Engineer: How does a small helical binder cover a patch of nonpolar and aromatic side chains while satisfying the charged groups around it? That is the problem posed by this DUF2493 domain-containing protein from a Nitrospiraceae bacterium.

Target: MMWYLVSGSRDFPDESLVRETIRRVVQSTDTLLHGGARGVDTWCAEEAKQCGATVLHRPARWETYGRSAGMQRNTDMLKEVVEQADPYHVFLFWDGQSRGTAHMLLMVRKRKLPHTLILPE

Starting minibinder: NKKKKIKKLVKEYKKEVKEKGKKVDPEVEKFLLNAGSAEEFQKVMEKFSPEERILIVIYYIKIIRVVLSN

Analyst: All structures and effects on binding discussed here are computed by a prediction model, not measured in a laboratory. Each trial alters the binder and is compared with the parent sequence, the best design up to that point.

Engineer: What does p.Ile61Val, in the binder's fourth helix, do?

Analyst: It ranks far lower. Ile61 nestles among the target's Met2, Tyr4, Val25, His89 and Phe91, whereas the valine variant has no reliable placement. Being one carbon shorter, valine probably underfills that pocket.

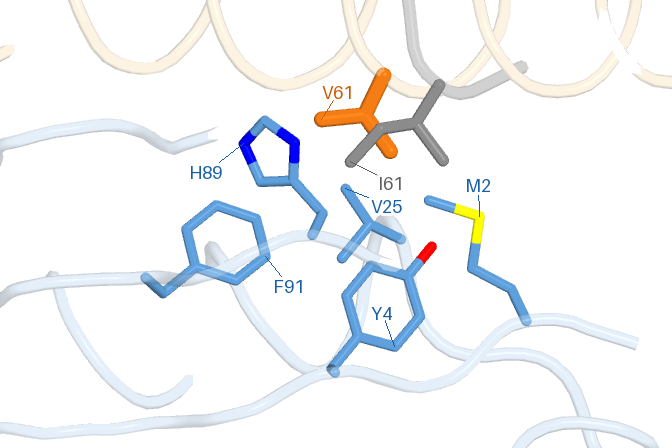
The p.Ile61Val site with target Met2, Tyr4, Val25, His89 and Phe91, showing the old side chain in gray, the new in orange and target residues in blue. Throughout, dashed lines are the polar contacts of just the one model drawn; the text counts only contacts that most of the models share.

Engineer: And p.Ile58Leu with p.Arg65Lys, in the same helix?

Analyst: The pair scores far below the parent sequence, and the binding arrangement becomes uncertain. Ile58 rests against the target's Arg24 and Val25. Arg65 hydrogen-bonds to the target's Tyr4, Gln27 and Val25 backbone, and forms a salt bridge with Asp30. Lysine keeps the charge but has fewer hydrogen-bond donors, though either substitution could be responsible.

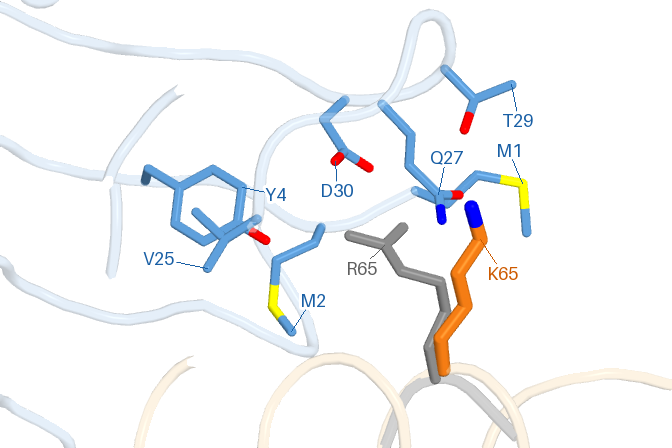
The p.Arg65Lys substitution, overlaid on the earlier pose, with target Tyr4, Val25, Gln27 and Asp30.

Engineer: What about p.Glu39Ala, in the third helix?

Analyst: Predicted binding is stronger, and this becomes the parent sequence. Neither side chain keeps steady contact with the target, so contacts do not explain the gain.

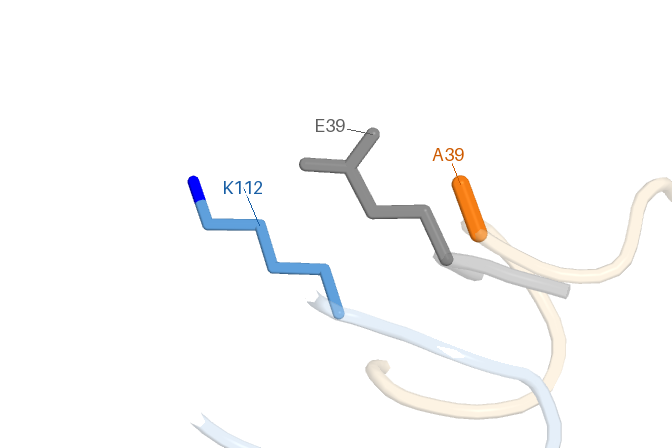
The p.Glu39Ala site with target Lys112.

Engineer: How does p.Glu16Gln, in the first helix, fare?

Analyst: The modelled interface deteriorates sharply. Glu16 forms a salt bridge with the target's Arg24, while glutamine makes no lasting contact. The two are similar in size, which suggests that the negative charge is what matters.

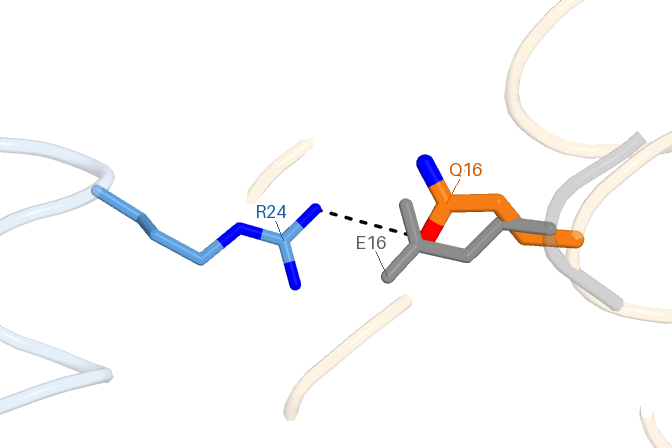
The p.Glu16Gln site with target Arg24.

Engineer: What follows from p.Ile58Glu?

Analyst: It ranks about level, so the parent sequence stays. Glutamate gives up the target's Val25 but still lies against Arg24 and adds a salt bridge to it. Elsewhere, packing against the target's Thr116, Ile118 and Leu119 is lost, new contacts reach Leu17 and Pro114, and binder Lys20 approaches the like-charged Arg24. Gains and losses may cancel.

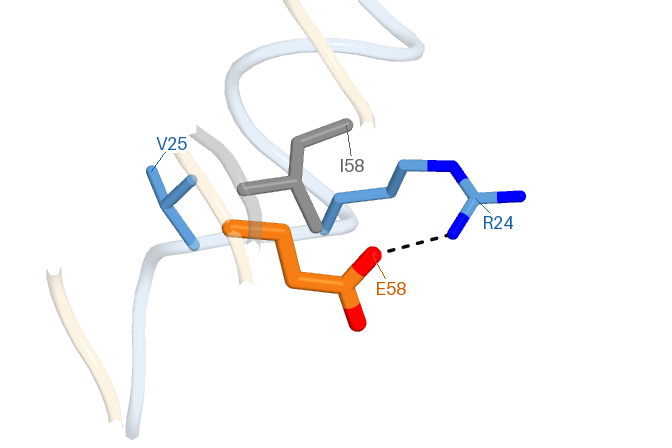
The p.Ile58Glu site with target Arg24 and Val25.

Engineer: And p.Ile61Ala?

Analyst: Predicted binding is much weaker, with no dependable pose. Alanine's lone methyl group presumably leaves empty most of the pocket that isoleucine fills, consistent with the valine result.

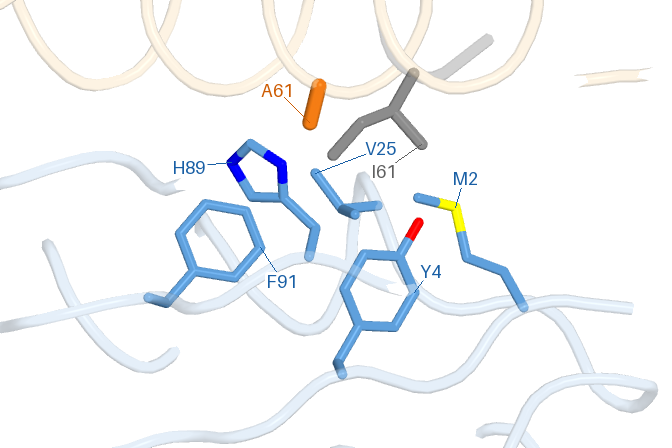
The p.Ile61Ala site with target Met2, Tyr4, Val25, His89 and Phe91.

Engineer: What happens with p.Val44Ile in the third helix and p.Glu51Ser in the fourth?

Analyst: Together they score above the parent sequence, and both are carried forward. Binder position 44 has no regular target contact before or after. Glu51 sits near the target's Glu121, negative beside negative, whereas the neutral serine just grazes it. Relief of repulsion is plausible, but this trial cannot separate the substitutions.

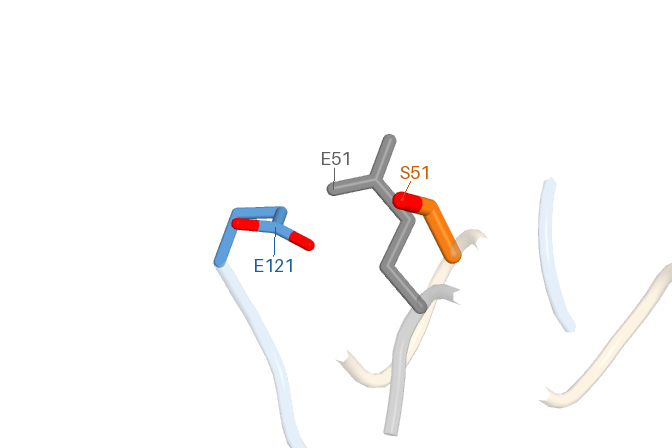
The p.Glu51Ser site with target Glu121.

Engineer: What if p.Ala39Glu now restores the original residue?

Analyst: The ranking is essentially unchanged, and alanine stays. Again neither residue engages the target steadily. Alanine's earlier advantage may depend on the surrounding sequence, or reflect variation between predictions.

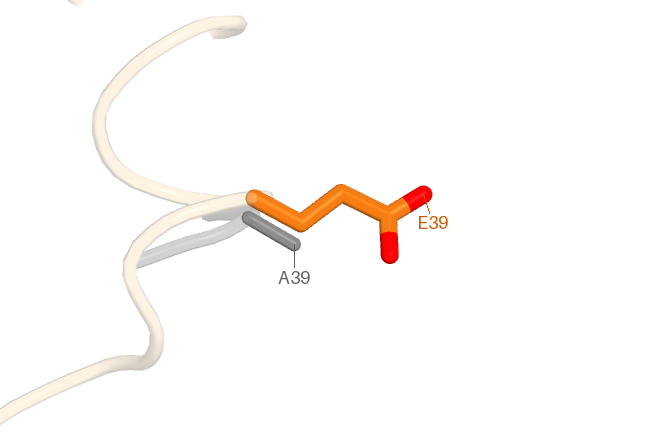
The p.Ala39Glu site, with no target residue close enough to draw.

Engineer: How about p.Gln42Arg, in the third helix?

Analyst: That scores far below the parent sequence. Gln42 lies against the target's His115 and hydrogen-bonds to its backbone; arginine only brushes His115 and Leu113. Binder Arg53 also loses its hydrogen bond to the target's Leu117 backbone, and binder Val57 leaves His89, although binder Arg65 gains contact with Met2. The longer side chain seems to disturb how the binder sits along this strand.

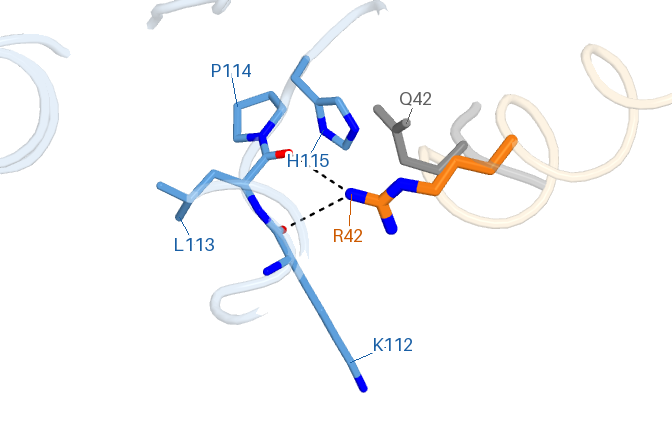
The p.Gln42Arg site with target Lys112, Leu113, Pro114 and His115.

Engineer: What does p.Ile61Arg give?

Analyst: Much weaker predicted binding, and no convincing placement. Arginine would push a long, charged group into the largely nonpolar pocket that holds isoleucine. Along with valine and alanine, this suggests the pocket selects for both fit and hydrophobicity.

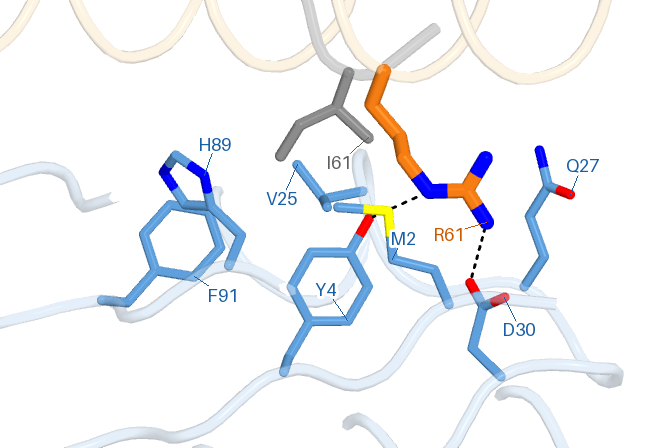
The p.Ile61Arg site with target Met2, Tyr4, Val25, His89 and Phe91.

Engineer: And p.Leu55Val, in the fourth helix?

Analyst: It scores about the same and is not kept. Leu55 only skims the target's Arg24, and valine has no persistent contact. Binder Ile54 also slips off the target's Thr21. These contacts appear to be peripheral.

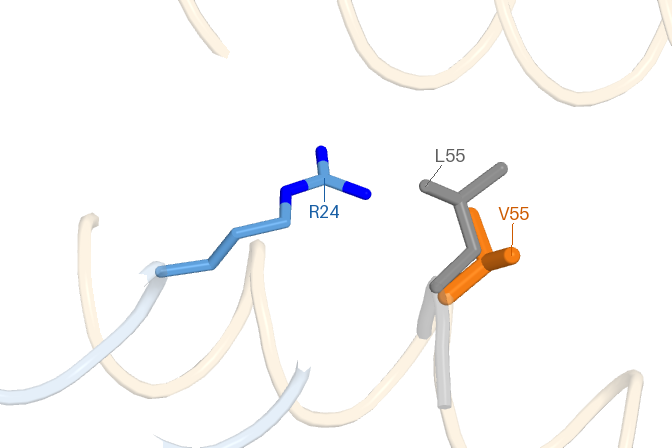
The p.Leu55Val site with target Arg24.

Engineer: Where does p.Glu16Lys land?

Analyst: Far lower in the ranking, with the binder's position unresolved. A positive side chain replaces the salt-bridge partner of the target's Arg24 and would probably repel it. As with glutamine, the missing negative charge is the likely cost.

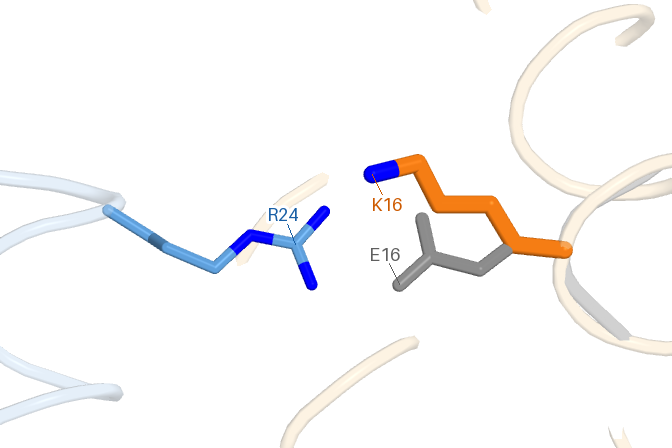
The p.Glu16Lys substitution, overlaid on the earlier pose, with target Arg24.

Engineer: What about p.Ile58Leu with p.Arg65Gln?

Analyst: The modelled interface deteriorates severely, leaving no trustworthy pose. Glutamine can hydrogen-bond, but it is shorter than arginine and cannot form the salt bridge with the target's Asp30. Leucine might also fit differently against Arg24 and Val25, so the cause remains ambiguous.

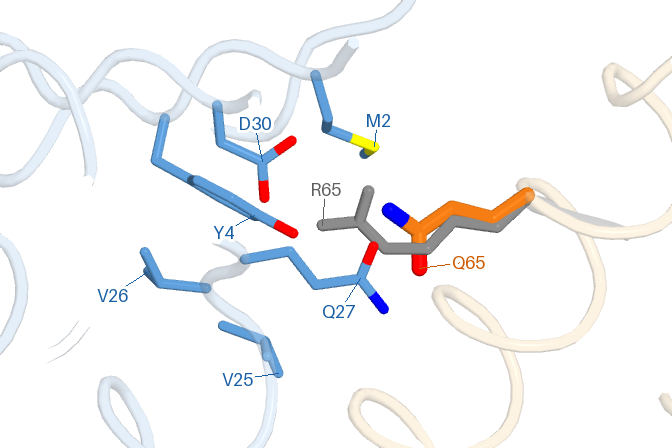
The p.Arg65Gln substitution, overlaid on the earlier pose, with target Tyr4, Val25, Gln27 and Asp30.

Engineer: How does p.Phe48His, in the loop before the fourth helix, compare?

Analyst: It ranks higher and becomes the parent sequence. Neither ring makes sustained contact with the target, but binder Met45 now settles against the target's Thr116. The effect may be indirect, through a small adjustment of the neighboring helix.

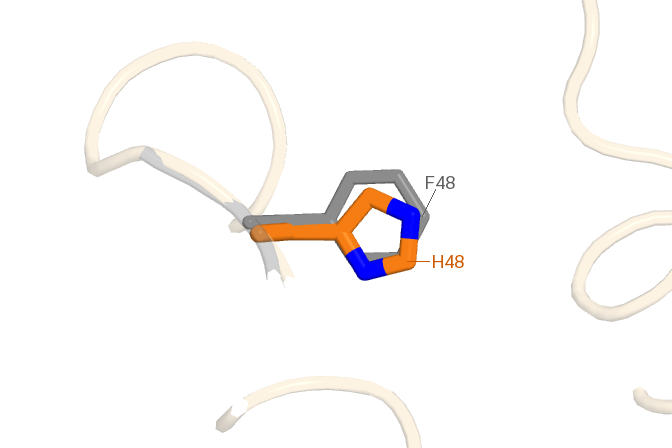
The p.Phe48His site, with no target residue close enough to draw.

Engineer: And p.Ser49Asn, in that loop, with p.Arg65Phe?

Analyst: Predicted binding is far weaker, and the docking is uncertain. Ser49 has only a glancing contact with the target's Glu121, while phenylalanine can supply none of arginine's side-chain hydrogen bonds or its salt bridge. Losing Arg65 is the likelier cause, though it is not isolated.

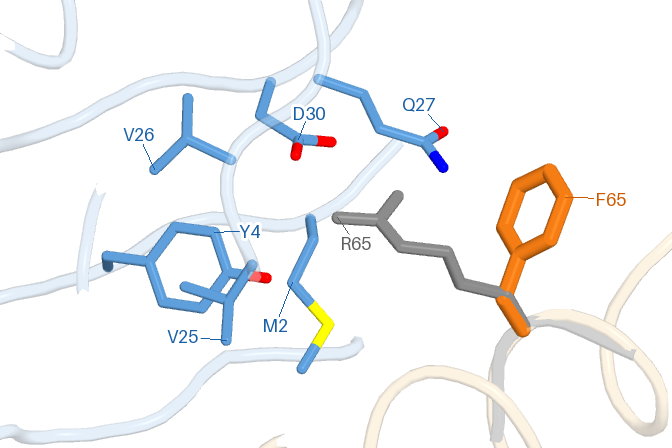
The p.Arg65Phe substitution, overlaid on the earlier pose, with target Tyr4, Val25, Gln27 and Asp30.

Engineer: What comes of p.Met45Asn, in the third helix?

Analyst: It scores below the parent sequence. Methionine leans on the target's Thr116, which the shorter, polar asparagine hardly reaches. That supports a useful role for this nonpolar contact.

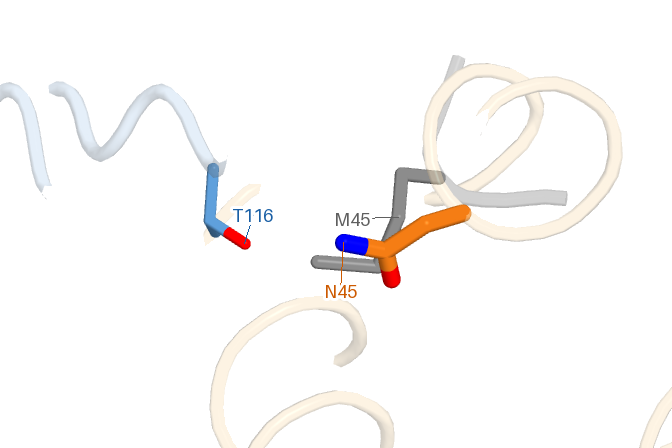
The p.Met45Asn site with target Thr116.

Engineer: Which design is best overall?

Analyst: The one carrying p.Glu39Ala, p.Val44Ile, p.Phe48His and p.Glu51Ser. It ranks far higher than the start, and its interface is predicted with confidence. In this complex, binder Ser51 hydrogen-bonds to the target's Glu121.

Final minibinder: NKKKKIKKLVKEYKKEVKEKGKKVDPEVEKFLLNAGSAAEFQKIMEKHSPSERILIVIYYIKIIRVVLSN

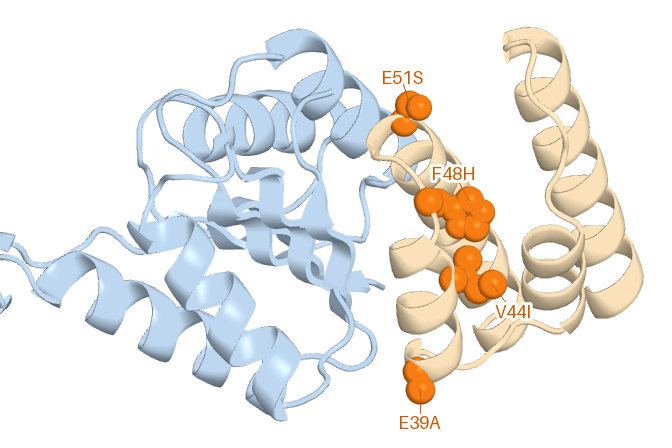
The whole final complex, with the target pale blue, the binder pale orange and side chains that differ from the start as orange spheres.

Engineer: So what does this target want from a binder?

Analyst: The predictions favor isoleucine at binder position 61, filling the pocket around the target's Tyr4 and Phe91. Beside it, binder Phe41, Ile54 and Val57 extend the nonpolar face and binder Arg53 bonds to the target's backbone, though none of these is varied.

Around that core, they favor glutamate at binder position 16 for the target's Arg24, glutamine at 42 for His115, and methionine at 45 for Thr116. Arginine at 65 appears to suit Tyr4, Gln27 and Asp30, and serine at 51 to suit Glu121, although both positions change only in paired substitutions. Position 58 accepts isoleucine or glutamate, and 55 leucine or valine.

The predictions argue against a smaller or charged residue at 61, losing the negative charge at 16, arginine at 42, a short polar residue at 45 and, less certainly, replacing Arg65 or placing an acid beside the target's Glu121.